Engineer: The target is the [ribosomal protein bS18]-alanine N-acetyltransferase from Paraglaciecola.

Target sequence: MHSTEQPGAWSQAVFSDCLIEPYFAYQLVLDGELQGYYIGLQVLDEITLMDIAICSHYQGQGWGKFLLDDFIEQCRGRNGHEVWLEVRESNIPAINLYSSIGFELIEKRKAYYETNVGSEAALVMRLALRGRRSK

Starting minibinder: GIPLERRTLRFRSKKPQYDLDKGELDRLLQEIAAQYEGVQANAEVDSPYEVRVFVDLAESMLEPVKKAHAQTFARKAQKFFDSKGLQFKFQN

Predicted starting complex, target first:
């Protein structure tokens, strides 16, 4: 179980380690109830954010950033140097969140996601986790 | 041995490249692969314009895991070419 203190809270967010080989995953538990999670996959020094989610009635309250910040710290603890993710072009709130943390757009892949009316492009984004001291 | 599925990573250059040390590239690929059960990798220099990198992955791996391995090999091979001043670029 991995736990993280949140600002000004009288409830405590608790991350639990849900080891799903070959993934790593953590759950956000608020007052004993599961409210969100993330799933990562590491190959060498590269980590992919496979999924991140928050319970619908907690959305729009900063918990997405809270989860993402915890995921990034987990990546640092695993000696990750780069974090990669793919996100639907239409998911503007997520893209804005990722950009605000420092993710950069690397590539746009056309017709990557299937939808009810066709396909949608994916954005491939990357975050470098540490700068070298000599730079 | 373990049944393997091959992923082929293609790298192409518009100008001929003659200074590729295939042995050094193979060593890099094999050092990466050795860290994982069910992963093998090697390269083939098809011409001064084209290199293929083969990544052989256990069939039992989940597709997202196979994809992540292939992407990492492609990025590491690209960095290797860039570090040597070679103009090979990953295709797709």
């Amino acid at each position: 179980m991995h736990s993280t203190e949140q600002p000004g809270a009288w409830s405590q967010a608790v991350f639990s380690d849900c080891l799903i080989e070959p993934y790593f995953a953590y759950q956000l538990v608020l007052d004993g109830e599961l409210q969100g999670y993330y799933i990562g996959l590491q190959v060498l020094d590269e980590i992919t954010l496979m999924d991140i989610a928050i319970c619908s009635h907690y959305q729009g309250q900063g918990w997405g950033k809270f989860l993402l910040d915890d995921f990034i710290e987990q990546c640092r603890g695993r000696n990750g140097h780069e974090v990669w993710l793919e996100v639907r072009e239409s998911n503007i709130p997520a893209i804005n969140l990722y950009s605000s943390i420092g993710f950069e757009l690397i590539e746009k892949r056309k017709a990557y996601y299937e939808t009810n009316v066709g396909s949608e492009a994916a954005l491939v984004m990357r975050l470098a986790l540490r700068g070298r001291r000599s730079k | 041995g373990i049944p393997l599925e091959r992923r082929t990573l293609r790298f192409r250059s518009k100008k001929p490249q003659y200074d590729l040390d295939k042995g050094e590239l193979d060593r890099l690929l094999q050092e990466i692969a050795a860290q994982y059960e069910g992963v093998q990798a090697n390269a083939e220099v098809d011409s001064p314009y084209e290199v293929r990198v083969f990544v052989d992955l256990a069939e039992s791996m989940l597709e997202p895991v196979k994809k992540a391995h292939a992407q990492t090999f492609a990025r590491k091979a690209q960095k290797f070419f860039d570090s040597k001043g070679l103009q090979f670029k990953f295709q797709n």

Analyst: Every structure and binding outcome here is a computational prediction, not a measurement.

Engineer: The first mutant combines L62E and Q71L. The binder's loop residue Leu62 rests on target Tyr23, while Gln71, in helix 2, grazes target Glu86 and Arg109. What happens?

Analyst: A large predicted gain makes this the reference. Glu62 hydrogen-bonds to Tyr23, which binder Val65 now also touches, and Leu71 only brushes Arg109. Pairing a carboxylate with the tyrosine may help, though either edit could be responsible.

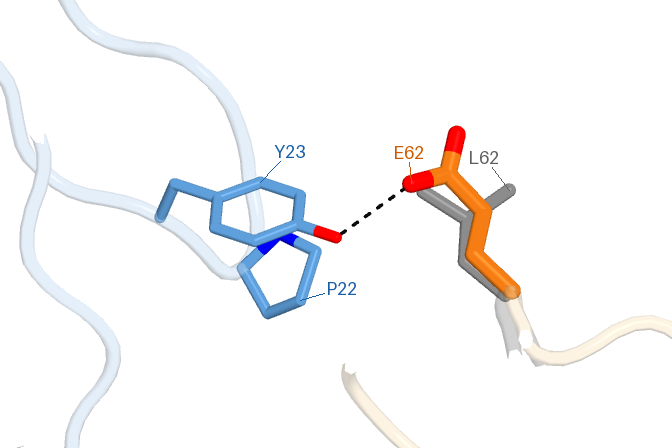
L62E near target Pro22 and Tyr23, with the old side chain gray, the new one orange and target residues blue. Throughout, dashed lines are the polar contacts of just the one model drawn; a bond that most other predictions lack is treated as absent in the text.

Engineer: What about H69F with N92Q? His69 in helix 2 contacts target Val43, and the terminal Asn92 hydrogen-bonds to target Glu107.

Analyst: The pair is predicted to weaken binding. Phe69 still meets Val43, but Gln92 merely skims Glu107 and Arg109. The longer amide may be misplaced for hydrogen bonding.

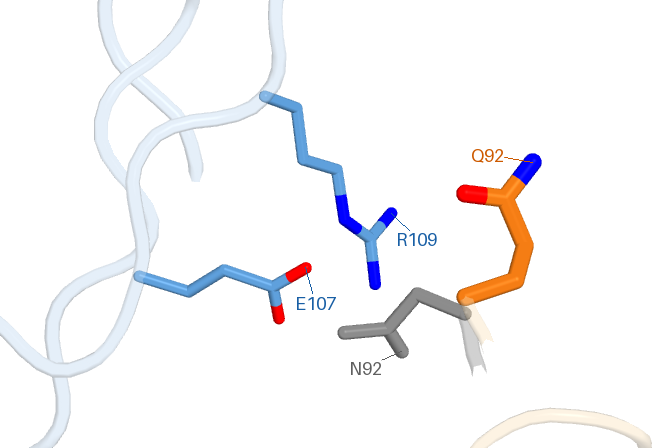
N92Q beside target Glu107 and Arg109.

Engineer: Next come A68G and L71K. Ala68 in helix 2 sits against target Leu41, and Leu71 brushes target Arg109.

Analyst: The predicted loss is large, with no reliable binding arrangement. Glycine may loosen the helix, and lysine could repel Arg109.

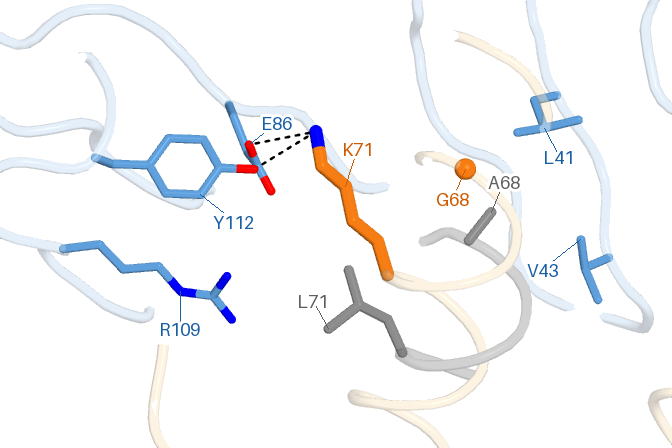
L71K and A68G with target Leu41, Val43, Glu86, Arg109 and Tyr112.

Engineer: And V65I plus R75E, both in helix 2? Val65 nestles against target Pro22, Tyr23 and Leu41. Arg75 lies on target Trp84 and forms a salt bridge with target Glu46.

Analyst: Predicted binding weakens sharply, and the binder's placement becomes uncertain. Glutamate would face a like charge, while isoleucine may crowd its site.

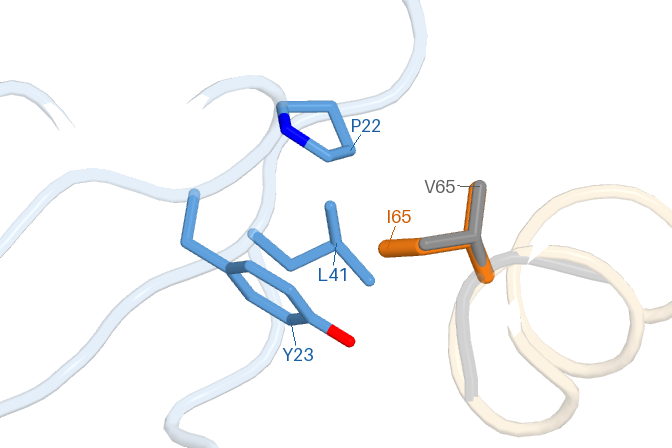
V65I overlaid on the reference pose, near target Pro22, Tyr23 and Leu41.

Engineer: Take P64L and K79H, also in helix 2. Pro64 touches target Met50, and Lys79 pairs with target Glu82.

Analyst: That gives a large predicted loss and no dependable pose. Histidine, shorter and mostly neutral, probably cannot keep the salt bridge, and leucine may fit Met50 differently.

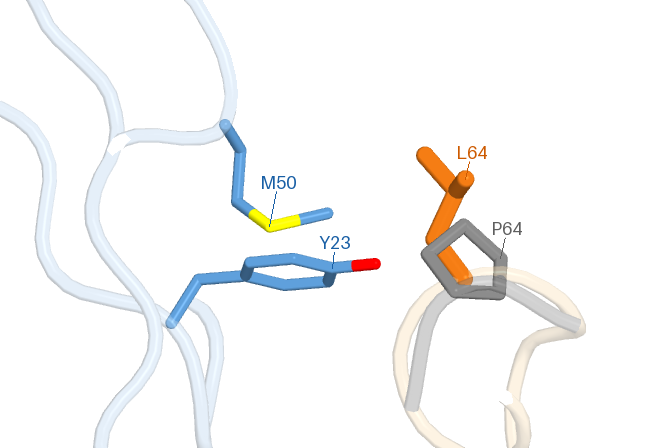
P64L near target Tyr23 and Met50.

Engineer: How do Y36H and K76Q fare? Loop residue Tyr36 covers target Val43 and Leu44 and hydrogen-bonds to Leu44's backbone. Lys76 in helix 2 forms a salt bridge with target Asp45.

Analyst: They are predicted to weaken binding greatly. His36 keeps only Val43, Gln76 leans on Leu44, and binder Thr72 loses Leu44. Losing the backbone bond and the charge pair could both matter.

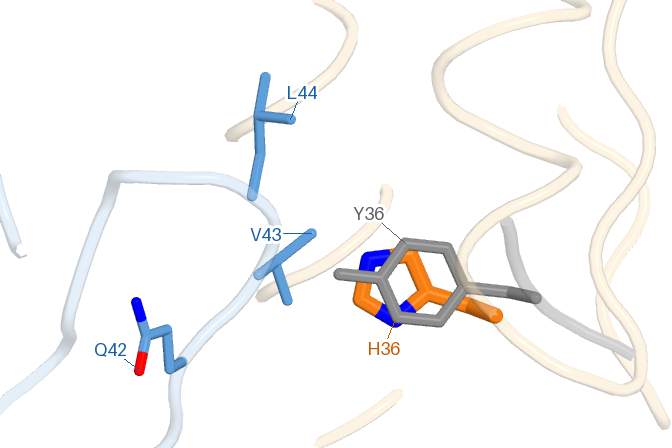
Y36H beside target Gln42, Val43 and Leu44.

Engineer: Consider E62K with V65F. Glu62 bonds to target Tyr23, and Val65 fits against target Pro22, Tyr23 and Leu41.

Analyst: A steep predicted loss follows, leaving the pose unresolved. Lysine cannot accept a hydrogen bond as glutamate can, and phenylalanine may be too bulky.

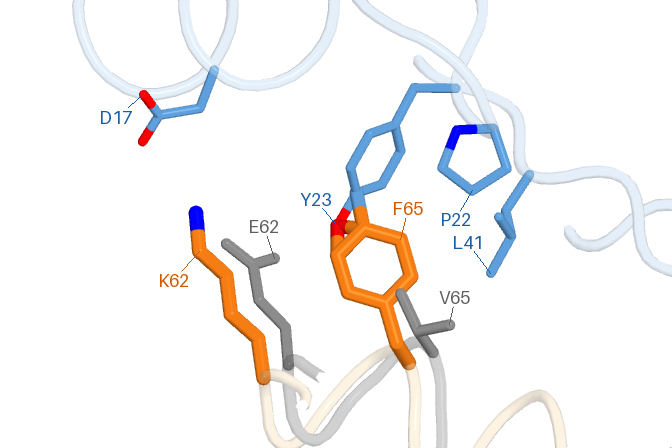
V65F and E62K with target Asp17, Pro22, Tyr23 and Leu41.

Engineer: What of K67R and R75K? Lys67 in helix 2 pairs with target Glu86, close to the positive Arg109, and Arg75 engages target Glu46 and Trp84.

Analyst: The predicted loss is large, and no convincing complex emerges. Both charges are preserved, so shape probably matters: lysine lacks arginine's flat guanidinium, and arginine at 67 might crowd Arg109.

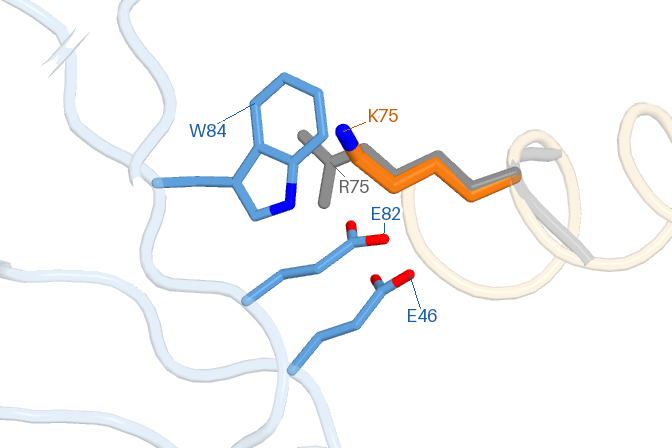
R75K overlaid on the reference pose, near target Glu46, Glu82 and Trp84.

Engineer: Now I32Q and P48V. Ile32 in helix 1 touches target Leu44, while loop residue Pro48 has no lasting target contact.

Analyst: This mutant is predicted to strengthen binding and becomes the reference. Gln32 still touches Leu44 and Val48 makes no consistent contact, so the contacts leave the gain unexplained.

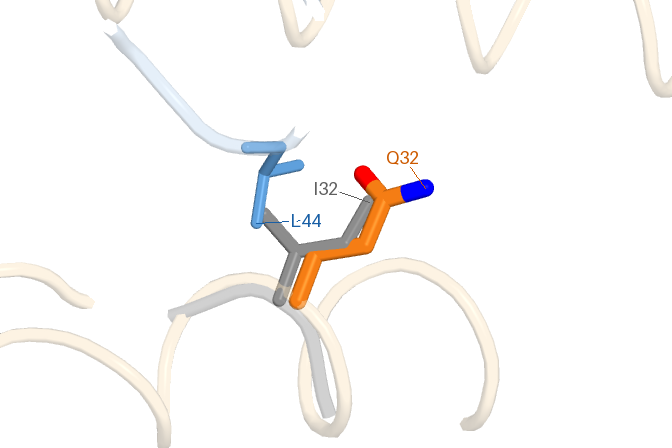
I32Q beside target Leu44.

Engineer: Suppose H69F comes with T72F. His69 meets target Val43. Thr72, in helix 2, lies against target Val43, Leu44 and Glu46, hydrogen-bonding to the last.

Analyst: Expect a large predicted loss, with no trustworthy placement. Phe72 lacks threonine's hydroxyl and may overfill the site, though H69F also appears in an earlier loss.

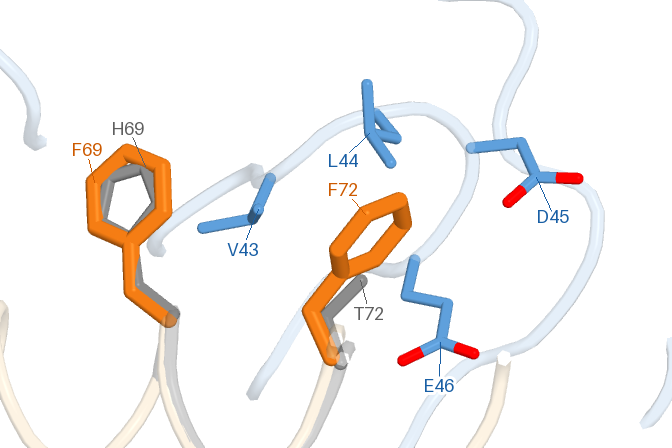
T72F and H69F overlaid on the reference pose, with target Val43, Leu44, Asp45 and Glu46.

Engineer: And E62Y with K76E? Glu62 bonds to target Tyr23, and Lys76 pairs with target Asp45.

Analyst: Modelled binding falls steeply, and the pose is doubtful. Glu76 would likely repel Asp45, while Tyr62 replaces the carboxylate with a bulky ring.

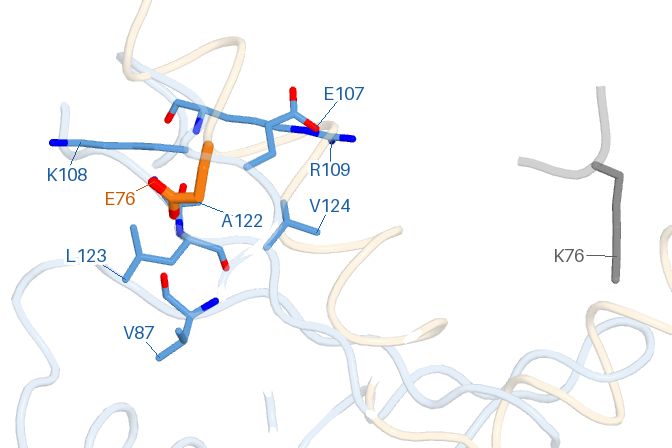
K76E overlaid on the reference pose, with target residues including Glu107, Lys108 and Arg109.

Engineer: How about L71Q and K76Y? Leu71 skims target Arg109, and Lys76 holds the salt bridge to target Asp45.

Analyst: The result is a large predicted loss. The binder shifts, Gln71 has no stable contact, and Tyr76 touches Leu44 and hydrogen-bonds to Asp45. A neutral bond may be a poor substitute for the charge pair, though the reversion at 71 could contribute.

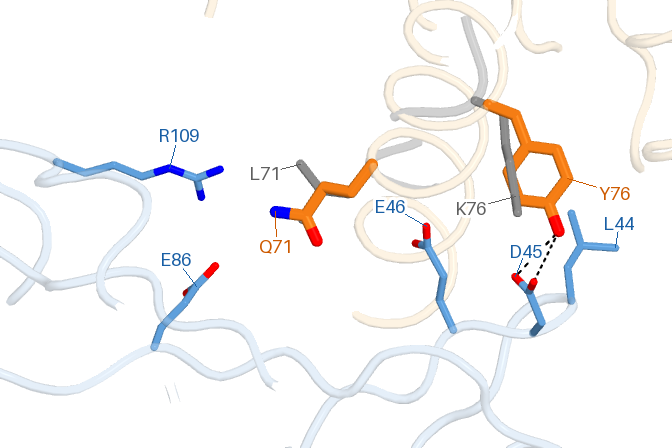
K76Y and L71Q with target Leu44, Asp45, Glu46, Glu86 and Arg109.

Engineer: Then L9A and E31S. Neither Leu9 in strand 1 nor Glu31 in helix 1 consistently touches the target.

Analyst: They bring a predicted gain, and this mutant becomes the reference. Neither new residue makes a steady contact, but binder Lys76 now also rests on target Leu44. Any effect is presumably indirect.

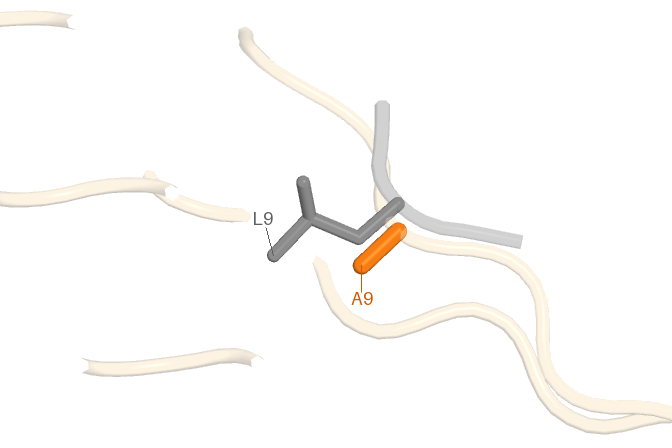
L9A, with no target residue close enough to draw.

Engineer: What do E62D and V65L do? Glu62 bonds to target Tyr23, which Val65 touches along with Pro22 and Leu41.

Analyst: They are predicted to weaken binding severely. Asp62 keeps the hydrogen bond and lies against Tyr23, but Leu65 retains only Pro22 and Leu41. This patch seems sensitive to side-chain length and branching.

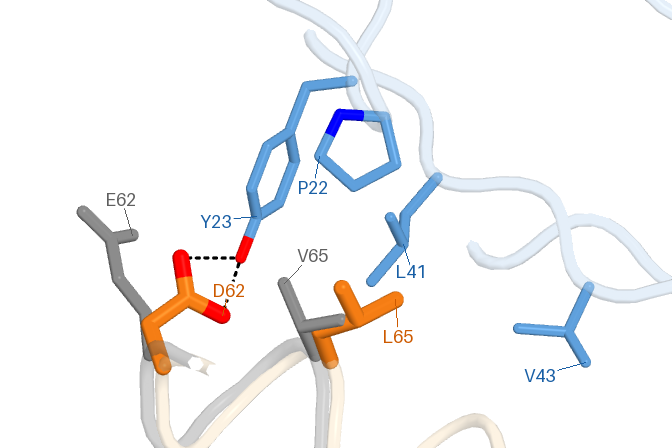
V65L and E62D with target Pro22, Tyr23, Leu41 and Val43.

Engineer: Take E62A with R75V. Glu62 partners target Tyr23, and Arg75 engages target Glu46 and Trp84.

Analyst: Another large predicted loss, without a settled pose. Neither small nonpolar side chain can supply the original polar interaction, which probably contributes.

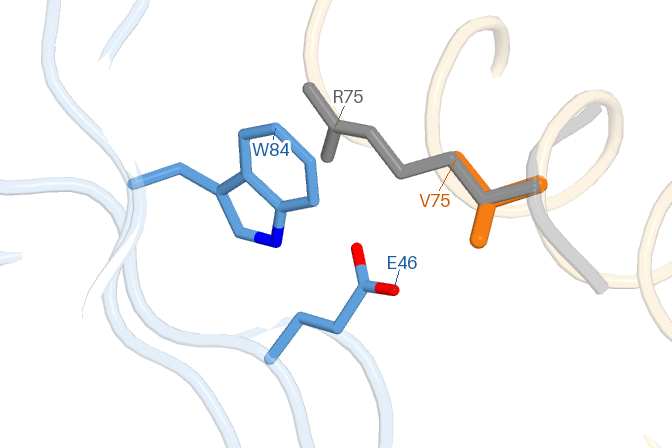
R75V overlaid on the reference pose, near target Glu46 and Trp84.

Engineer: And E62P plus N92Q? Glu62 and Asn92 hydrogen-bond to target Tyr23 and Glu107, respectively.

Analyst: Predicted binding is much weaker. Pro62 hardly reaches Tyr23, and Gln92 only grazes Glu107 and Arg109. The missing hydrogen bonds are a plausible cause.

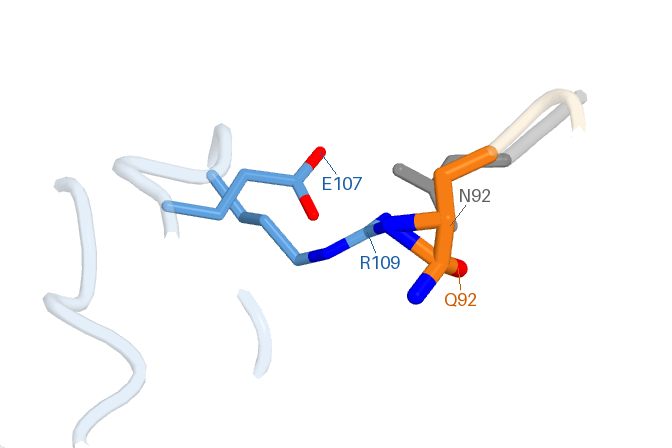
N92Q near target Glu107 and Arg109.

Engineer: What about A68Y and R75D? Ala68 sits on target Leu41, and Arg75 spans target Glu46 and Trp84.

Analyst: The predicted loss is large, and the binder finds no clear position. Tyrosine may not fit alanine's space, and aspartate would likely repel Glu46.

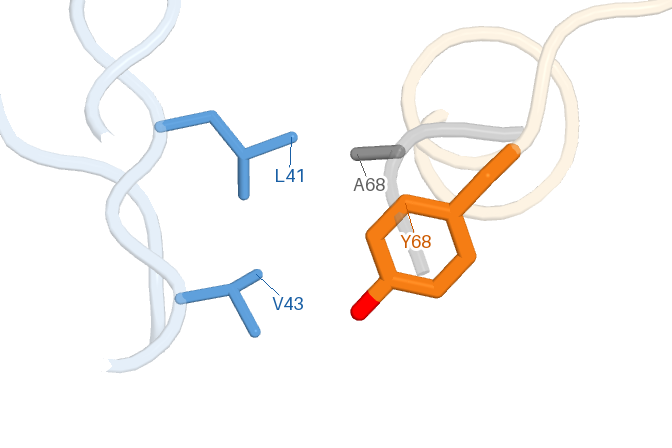
A68Y beside target Leu41 and Val43.

Engineer: How do Q32L and V65I compare? Gln32 touches target Leu44, and Val65 contacts target Pro22, Tyr23 and Leu41.

Analyst: This pair gives a predicted loss. Leu32 keeps Leu44, while Ile65 holds Pro22 and Tyr23 but loses Leu41. The extra carbon may disturb the fit, though Q32L could share the cost.

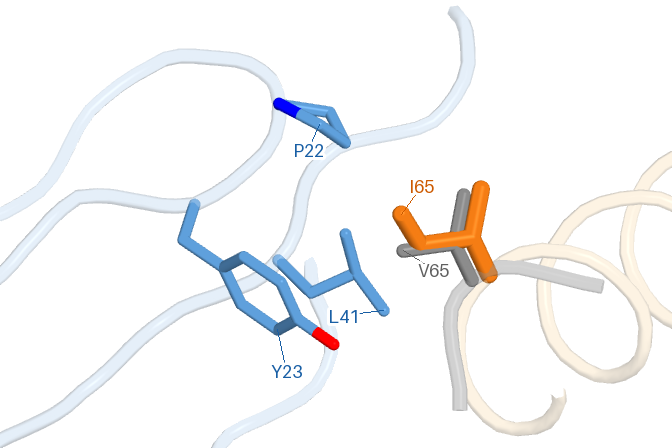
V65I with target Pro22, Tyr23 and Leu41.

Engineer: Which design is best overall?

Analyst: The one carrying L9A, E31S, I32Q, P48V, L62E and Q71L, with a confidently modelled interface and a large predicted gain over the start.

Final sequence: GIPLERRTARFRSKKPQYDLDKGELDRLLQSQAAQYEGVQANAEVDSVYEVRVFVDLAESMEEPVKKAHALTFARKAQKFFDSKGLQFKFQN

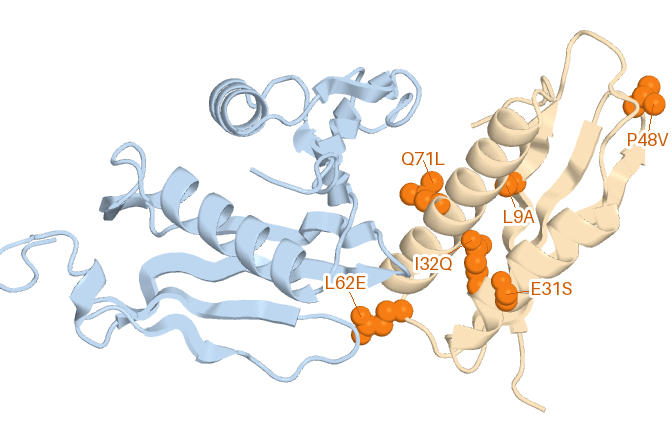
The final complex, with the target pale blue, the binder pale orange and side chains that differ from the start as orange spheres.

Engineer: What does this target want from a binder?

Analyst: Every edit comes paired, so individual preferences are inferences. The predictions favor a helix 2 with compact Val65, Ala68 and Thr72, plus His69, against the target's largely hydrophobic stretch of Pro22, Tyr23, Leu41, Val43 and Leu44. They favor positive binder residues facing target acids: Lys67 at Glu86, Arg75 at Glu46 beside Trp84, Lys76 at Asp45 and Lys79 at Glu82.

Hydrogen bonds complete the interface, from binder Tyr36, Glu62, Thr72 and Asn92 to the target's Leu44 backbone, Tyr23, Glu46 and Glu107, respectively. Binder position 32 accommodates polar glutamine beside Leu44. The predictions argue against extra bulk at 65, 68 or 72, glycine at 68, removing or reversing those positive charges, and assuming that chemically similar side chains are interchangeable.